Our target is the HTH HARE-type domain-containing protein from Paenibacillus, possibly a single domain of it: MTKVTQTQAVIEAMKQKGGYATLKELYVDVRQVEGVEWKTKTPDATIRRIVQNQKYFFKIRAGLWGLNEMKDSLPLEVIENNESNK

Our starting binder is an antibody Fv: VH: EVQLLESGGGVVQPGGSLRLSCAASGFTFDEYSMNWVRQAPGRGLEWVSAINRDGDSTYYADSVKGRFTISRDNSKNTLYLQMNSLRAEDTAVYYCAKDKYGREDSDSGRKFGYWGQGTLVTVSS VL: DIVMTQSPLSLPVTPGEPASISCRSSQSLEEDPDIQLLDWYLQKPGQSPQLLIYLADNRDSGVPDRFSGSGSGTDFTLKISRVEAEDVGVYYCMQEYNGSSTFGQGTRLEIK

Here is the predicted structure of the unmutated complex.
């Protein structure tokens, strides 16, 4: 069967969440992506390393990451550090 | 801005002991793993030791295992390296290094984006 | 420990010309096809080291785009498309694959 890489799984999970996610959300949602084989004892650590790949991802703020290909569609208040929450 | 300042270097005889400190500021110290990296005069870089954010996981290069102990005091924003049974080959500048892309949990990170200026340890009779 | 071997160890370059530095590891550093646990550092004369490239091909912030990294598994390359005088120093690769990180021996880049 066609395998999905761990990196592609994070991309897919982020797409399903609208292009951004917290690490806690990813720890759950990435594991639900079909076709991925997780051989590591520490999949959460692997997810954290994957989001550091600036070819696909960017850091919005601590614990919150965005997908580069959807960056222009993200809510402005998410990019601007939730200043609208005040 | 991130600042790392090593201290405690000096001249010591073989078999002696020395304790290095690294004072950290400009970031939330207890959210990042910390590292010691050394460089003998005129030589290359050698990673020495790492400690995770809580201090409950430690890692050592084979060359220092059993002789060096890394520790941290998060209430004082300070990293330590206790060096025992020192040898001539331990002569080096010792750098404190912080992971740049830190983790929000207890994992140790090794992307050394921030370095101190170093402190010199000379092991000489 | 994973052994990291760099070549060449000395690299004289004419300004404006390209430079290429090889780094080989004794074990694969691949965690995932897009995740190679290999980083590059530069130490300029009289300075502390600085991070250049992380995860084989990601430039650190502020690093000029004339620097690029590539490679996978056990074979990695750092390239400088046009060497400038400020690029003089010693270049190190480092593996972060397991808990005991190791550096290569260093490649001294000099202006000839």
């Amino acid at each position: 069967m066609t395998k999905v890489t761990q990196t592609q799984a994070v991309i897919e999970a982020m797409k399903q969440k609208g292009g951004y996610a917290t690490l806690k959300e990813l720890y759950v949602d990435v594991r639900q992506v079909e076709g991925v084989e997780w051989k590591t004892k520490t999949p959460d650590a692997t997810i954290r390393r994957i989001v550091q790949n600036q070819k696909y991802f960017f850091k919005i703020r601590a614990g919150l990451w965005g997908l580069n290909e959807m960056k222009d569609s993200l809510p402005l208040e998410v990019i601007e550090n939730n200043e609208s929450n005040k | 801005e991130v600042q790392l300042l090593e201290s405690g270097g000096g001249v010591v005889q073989p078999g002696g002991s020395l304790r290095l400190s690294c004072a950290a500021s400009g970031f939330t110290f207890d959210e990042y793993s910390m590292n010691w990296v050394r460089q003998a005069p005129g030589r290359g870089l050698e990673w020495v030791s790492a400690i995770n954010r809580d201090g409950d996981s430690t890692y050592y290069a084979d060359s220092v295992k059993g002789r060096f102990t890394i520790s941290r005091d998060n209430s004082k924003n300070t990293l330590y390296l206790q060096m025992n049974s020192l040898r001539a080959e331990d002569t080096a500048v010792y750098y404190c290094a912080k992971d740049k892309y830190g983790r929000e949990d207890s994992d140790s990170g090794r992307k050394f984006g921030y370095w101190g200026q170093g402190t010199l340890v000379t092991v000489s009779s | 420990d994973i052994v990291m071997t760099q070549s060449p160890l000395s690299l004289p370059v004419t300004p404006g010309e390209p430079a290429s530095i090889s780094c080989r590891s004794s074990q694969s550093l691949e965690e995932d096809p897009d995740i190679q646990l290999l980083d590059w550092y530069l130490q300029k004369p009289g300075q502390s080291p600085q991070l250049l490239i992380y995860l084989a091909d990601n430039r650190d912030s502020g690093v000029p785009d004339r620097f690029s990294g590539s490679g996978s598994g056990t074979d990695f390359t750092l390239k400088i498309s046009r060497v400038e005088a400020e690029d003089v120093g010693v270049y190190y690769c480092m593996q972060e694959y397991n808990g005991s990180s190791t550096f290569g021996q260093g490649t001294r880049l000099e202006i000839k």

HC and LC mark the binder's heavy and light chains, each numbered sequentially, and residues without a prefix are the target's. LC CDR1 lies against Q6, T7, T46 and R49, LC CDR2 follows Q52 through K55, and HC CDR3 reaches R48, Q52 and G63. Every structure and outcome here is a prediction, and none has been measured. Each variant is made from the best design so far, the template.

We begin with I to V at LC position 35 and R to S at LC position 59. The isoleucine rests against I50, and the arginine's backbone hydrogen-bonds to Q54. With these substitutions, predicted association seems to improve, and the variant becomes the template. Both contacts survive, and LC D32 gains a bond to the T7 backbone. Smaller side chains evidently suffice, though we cannot say which helps.

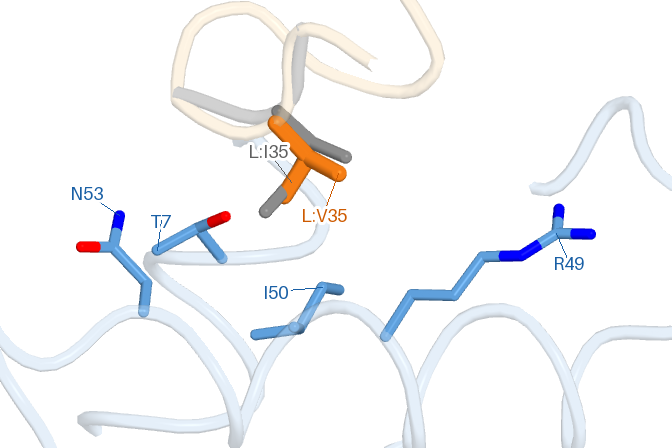
I to V at LC position 35 near T7, R49, I50 and N53, with the old side chain gray, the new orange and target residues blue. Throughout, dashed lines are the polar contacts of just the one model drawn; the discussion ignores those that don't recur across predictions.

Next come G to D at HC position 109, which has no lasting contact, and K to Q at HC position 111, which bonds to Q52. Set against the template, modelled binding is far inferior. HC Q111 keeps that bond, and HC D109 forms a salt bridge with R48, but HC D107 loses its own, and LC D32 loses a bond to Q6. The new pairing may merely displace an old one.

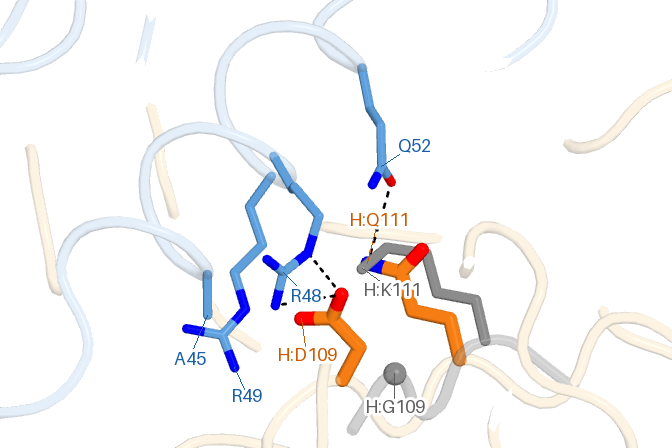
HC G109 to D and HC K111 to Q, with A45, R48, R49 and Q52.

Now take D to N at HC position 105, Y to V at LC position 54 and D to E at LC position 57. HC D105 engages Y27 and R48, the tyrosine grazes Q52 and Q54, and LC D57 pairs with K55. What follows for predicted binding is severe impairment. The variant cannot be placed reliably, so losing the charge beside R48 is only one possible cause.

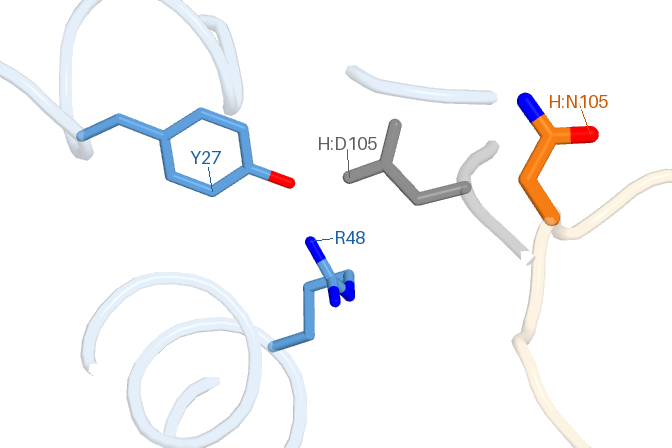
HC D105 to N, laid onto the template's pose beside Y27 and R48.

We turn to D to E at HC position 107 and E to K at LC position 31. The aspartate pairs with R48, while the glutamate holds Q6, T46 and R49. The computed comparison with the template reads worse. The binder shifts, HC E107 pairs with R49, and LC K31 merely leans on that arginine. Putting like charges together probably unsettles this loop, where LC D32 also loses bonds.

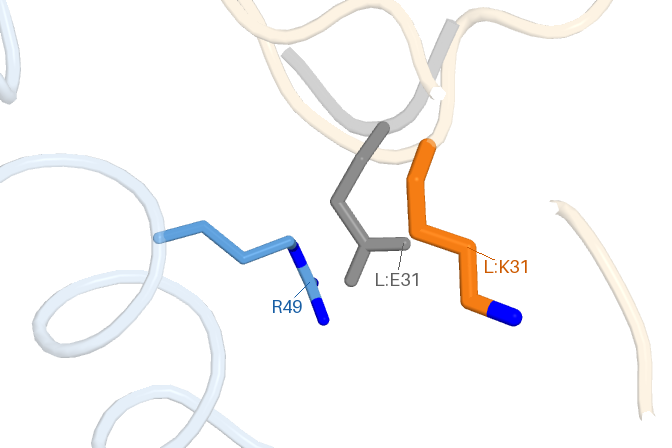
LC E31 to K, with R49.

Consider Y to N at HC position 101, R to Y at HC position 103 and, again, D to E at LC position 57. These residues respectively lie against Q52 and W65, sit near the like-charged R48, and pair with K55. Should these substitutions be adopted, the target is expected to be held far more weakly. The pose moves, the new HC residues make only glancing contact, and the K55 salt bridge disappears. Lost aromatic packing and lost charge pairing may both contribute.

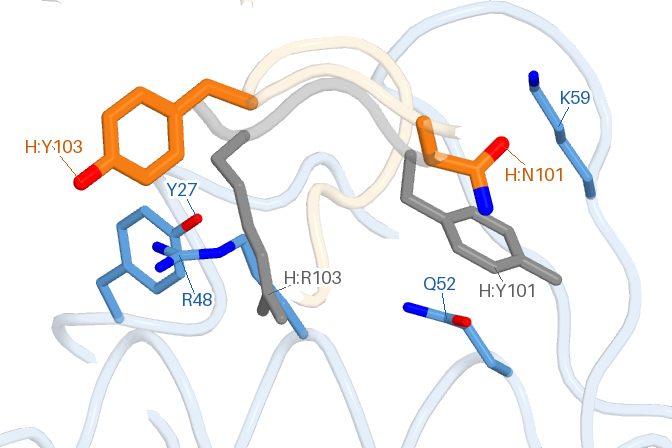
HC Y101 to N and HC R103 to Y, with Y27, R48, Q52 and K59.

Then we have D to Y at HC position 105, the partner of Y27 and R48, and D to N at LC position 32, which hydrogen-bonds to Q6 and T7. Predicted association seems to deteriorate sharply. No dependable pose emerges. Both substitutions remove a well-connected carboxylate, and either could be responsible.

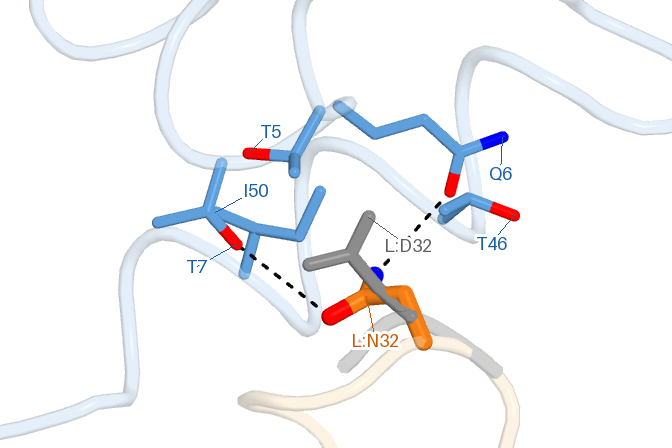
LC D32 to N, with T5, Q6, T7, T46 and I50.

Here are Y to W at HC position 101, against Q52 and W65, and G to D at the unengaged HC position 109. Modelled binding proves superior, and both enter the template. The tryptophan keeps the packing and adds a hydrogen bond to Q52, while HC D109 only brushes Q52. The indole, a broad ring with a donor, is a plausible contributor, but it is not tested alone.

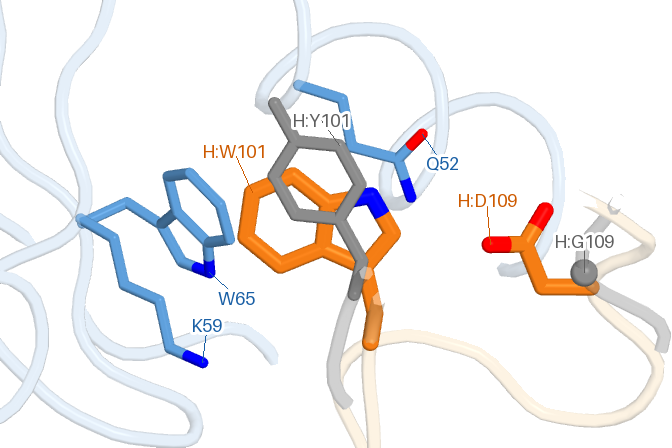
HC Y101 to W and HC G109 to D, with Q52, K59 and W65.

Next are V to T at LC position 35, against I50, and Y to L at LC position 54, a framework residue now against Q52. The predicted result is impairment. The threonine leaves I50 for R49 and a bond to T7, and the leucine scarcely reaches Q52. I50 probably prefers a nonpolar neighbour, and Q52 a ring.

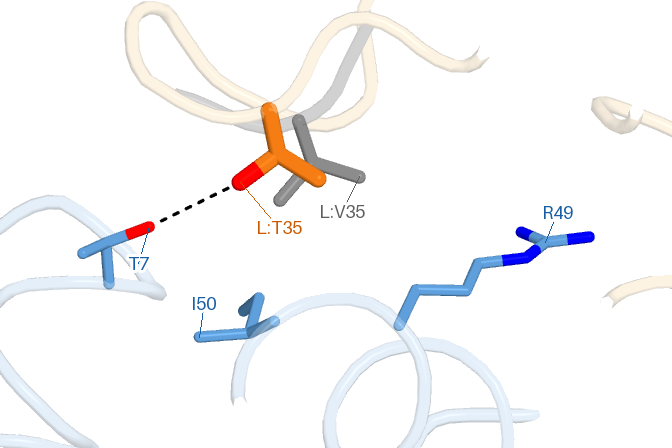
LC V35 to T, with T7, R49 and I50.

Take D to G at HC position 107, D to Y at LC position 34 and L to G at LC position 55. HC D107 now only skims R48, LC D34 meets T7, N53 and Y56, and the leucine covers Q52. Computed binding comes out worse. LC Y34 preserves the aspartate's contacts and the HC G107 backbone bonds to R49, but LC G55 loses touch. Uncovering Q52 may be costly, as may the glycines' flexibility.

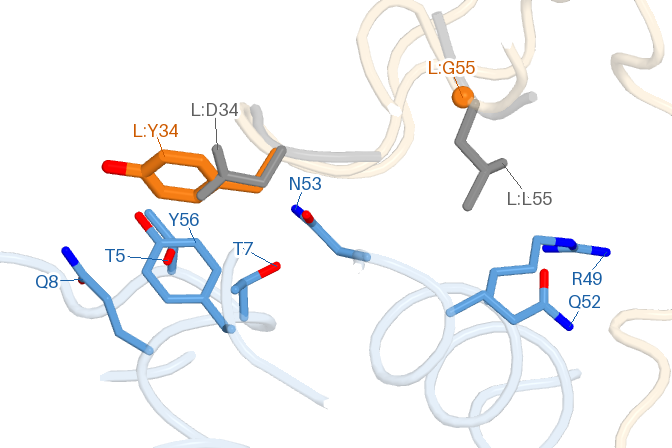
LC D34 to Y and LC L55 to G, with T7, R49, Q52, N53 and Y56.

Now come Y to R at LC position 54, against Q52, and S to T at LC position 59, whose backbone bonds to Q54. With these, the target is expected to be held more weakly. The threonine keeps its bond, and the arginine bonds to Q54 and the Q52 backbone. Those polar gains may not repay the loss of ring packing.

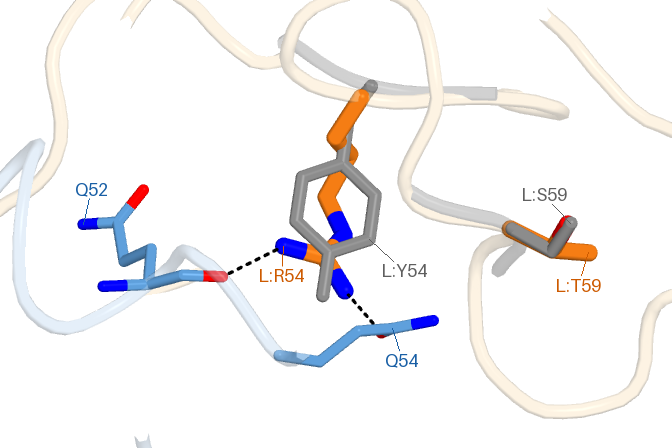
LC Y54 to R and LC S59 to T, with Q52 and Q54.

We move to D to E at HC position 105, N to I at LC position 58 and S to I at LC position 59. In this template, HC D105 pairs with K59 and fits against A62, G63 and W65, while both LC residues bond to Q54. Predicted association seems to deteriorate greatly, and the complex has no trustworthy arrangement. Glutamate keeps the charge, so its length may matter, or the isoleucines may be at fault.

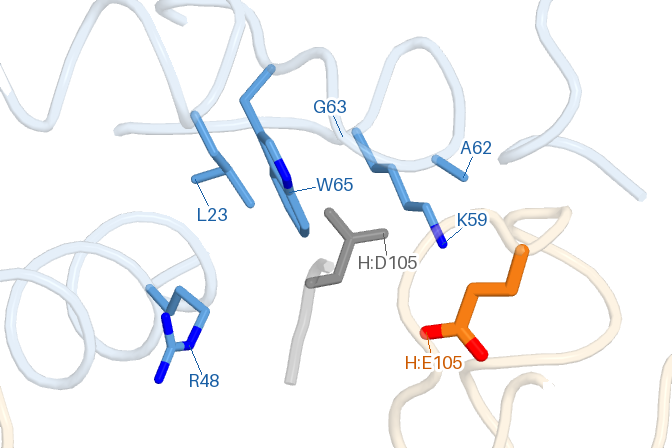
HC D105 to E, laid onto the template's pose beside R48, K59, A62, G63 and W65.

Consider R to W at HC position 53, G to E at HC position 102 and K to Q at HC position 111. Only the lysine has a stable contact, with Q52. Modelled binding is superior, and this variant becomes the template. HC W53 stays clear of the target and HC Q111 keeps the bond. HC E102 pairs with K59 and rests on A62, despite the nearby negative E83, and HC D109 now pairs with R49. These salt bridges are a likely reason. Notice that HC D109 and HC Q111, unfavorable together earlier, are accommodated in this setting.

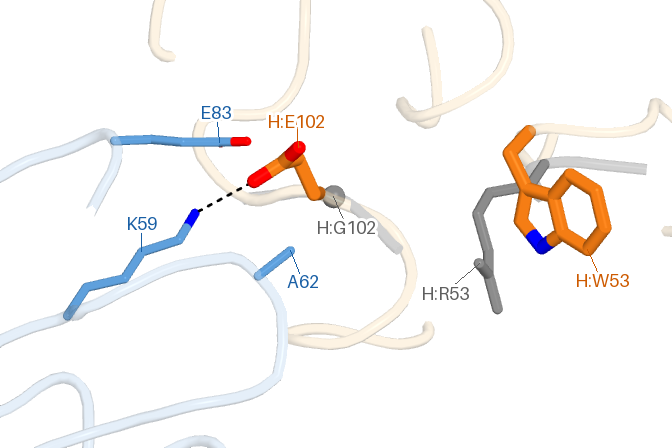
HC G102 to E and HC R53 to W, with K59, A62 and E83.

Next are R to G at HC position 110, which has no regular partner, and S to G at LC position 59, bonded to Q54. No net effect on binding is predicted, so the template stays. HC D109 loses some packing, but LC G59 keeps the Q54 bond, which needs only a backbone.

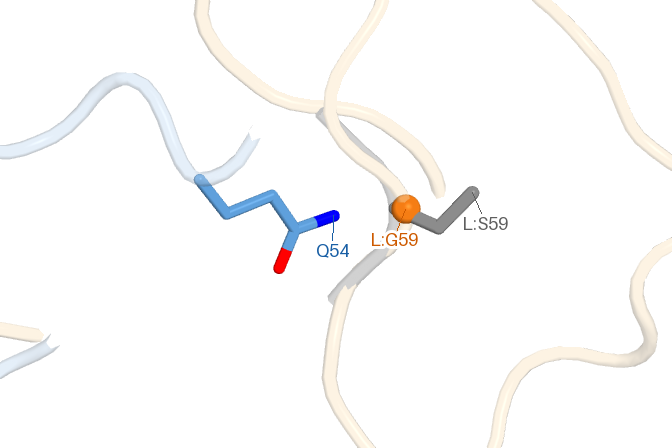
LC S59 to G, with Q54.

Then come S to G at HC position 106, lightly touching R48, and N to L at LC position 58, which lies against Q54 and bonds to its backbone. The computed verdict is far worse. The glycine remains marginal, while the leucine moves to N53, and LC D34 loses contacts with N53 and Y56. Leucine's side chain cannot hydrogen-bond, which probably loosens this edge.

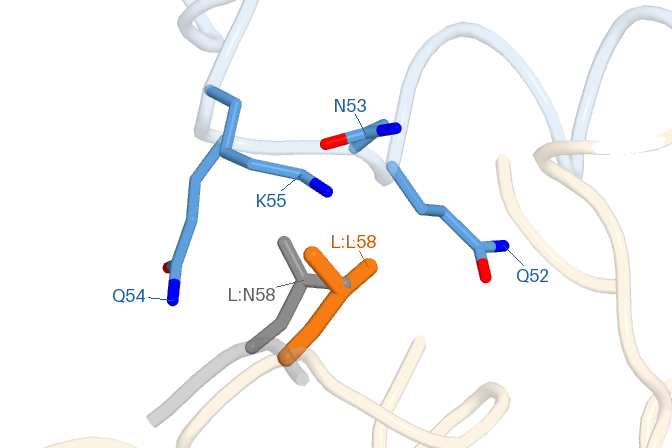
LC N58 to L, with Q52, N53, Q54 and K55.

Take W to Y at HC position 101, Q to R at HC position 111 and S to R at LC position 59. The HC residues both bond to Q52, the tryptophan also meets W65, and the serine bonds to Q54. The target is expected to be held about equally tightly, and the template stands. The arginines keep those bonds, and the tyrosine lies against Q52, K59 and W65. Either ring appears to serve here, even without the indole's hydrogen bond.

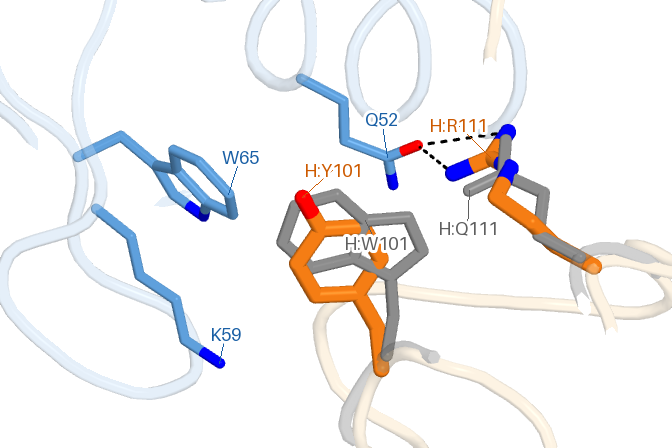
HC W101 to Y and HC Q111 to R, with Q52, K59 and W65.

Now we have E to D at LC position 31, which holds Q6, T46 and R49, and L to Y at LC position 55, over Q52. Predicted association seems to deteriorate. The aspartate keeps T46 and R49, but it and LC D32 lose bonds involving the backbone at Q6 and T7. The tyrosine bonds to Q52 as HC Q111 lets go. The shorter acid may pull its loop out of place.

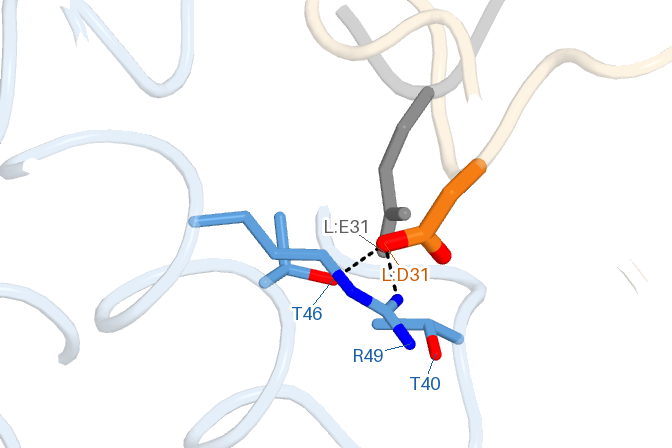
LC E31 to D, with T40, T46 and R49.

Here are D to S at LC position 32, bonded to Q6 and T7, and N to L at LC position 58, bonded to Q54. Modelled binding is inferior. The serine retains only Q6, and the leucine again settles on N53. Neither seems able to replace the original hydrogen bonding.

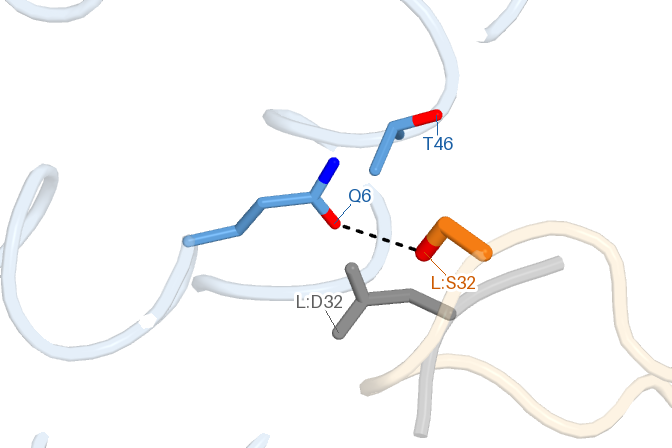
LC D32 to S, with Q6 and T46.

Consider D to G at LC position 32, L to I at LC position 55 and N to D at LC position 58, which contact Q6 and T7, Q52, and Q54 respectively. What follows is a large predicted impairment. The isoleucine and aspartate keep their partners, but the glycine hardly meets Q6, and neighbouring LC E31 loses bonds to Q6 and T46. That points tentatively to the missing carboxylate at LC position 32.

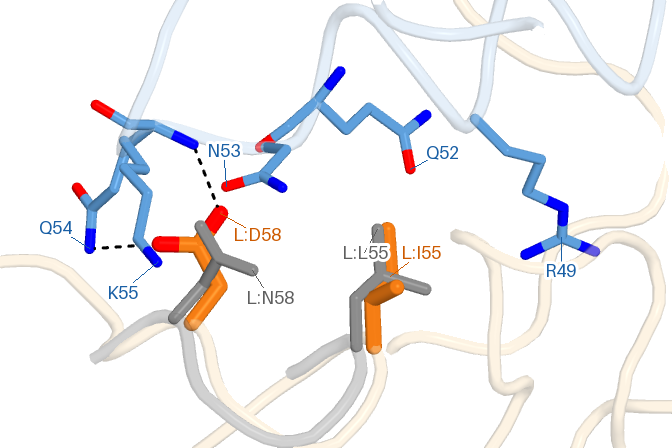
LC L55 to I and LC N58 to D, with R49, Q52, N53, Q54 and K55.

The best design carries HC W53, W101, E102, D109 and Q111, with LC V35 and S59. It has a confidently modelled interface and is predicted to bind far better than the start: VH: EVQLLESGGGVVQPGGSLRLSCAASGFTFDEYSMNWVRQAPGRGLEWVSAINWDGDSTYYADSVKGRFTISRDNSKNTLYLQMNSLRAEDTAVYYCAKDKWEREDSDSDRQFGYWGQGTLVTVSS VL: DIVMTQSPLSLPVTPGEPASISCRSSQSLEEDPDVQLLDWYLQKPGQSPQLLIYLADNSDSGVPDRFSGSGSGTDFTLKISRVEAEDVGVYYCMQEYNGSSTFGQGTRLEIK

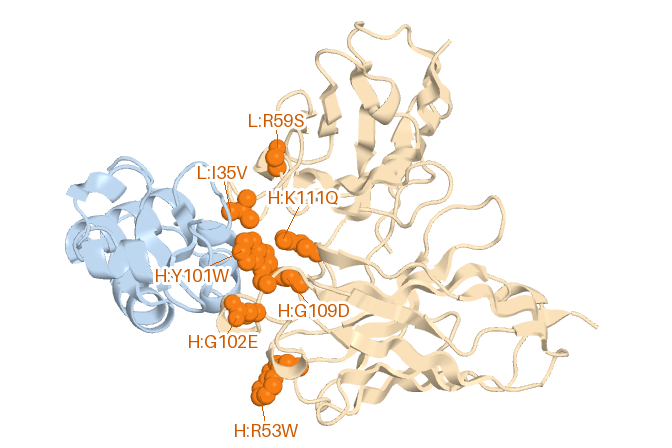
The final complex, with the target pale blue, the binder pale orange and side chains that differ from the start as orange spheres.

So what does this target want? The predictions favor acids facing its basic residues: HC E102 and HC D105 at K59, HC D107 at R48, and HC D109 and LC E31 at R49. They favor LC D32 for bonding to Q6 and T7, LC N58 for Q54, and a nonpolar LC position 35 against I50. Around Q52 they favor an aromatic ring at HC position 101, a hydrogen-bonding side chain at HC position 111, and the packing of LC Y54 and LC L55. LC position 59 works through its backbone and tolerates several side chains.

Because substitutions come in groups, individual blame remains uncertain. Still, the predictions argue against neutralizing or reversing the well-connected acids, changing the length of HC D105, LC E31 or LC D57, putting a hydrophobe at LC position 58, and giving up packing around Q52 for an extra polar contact.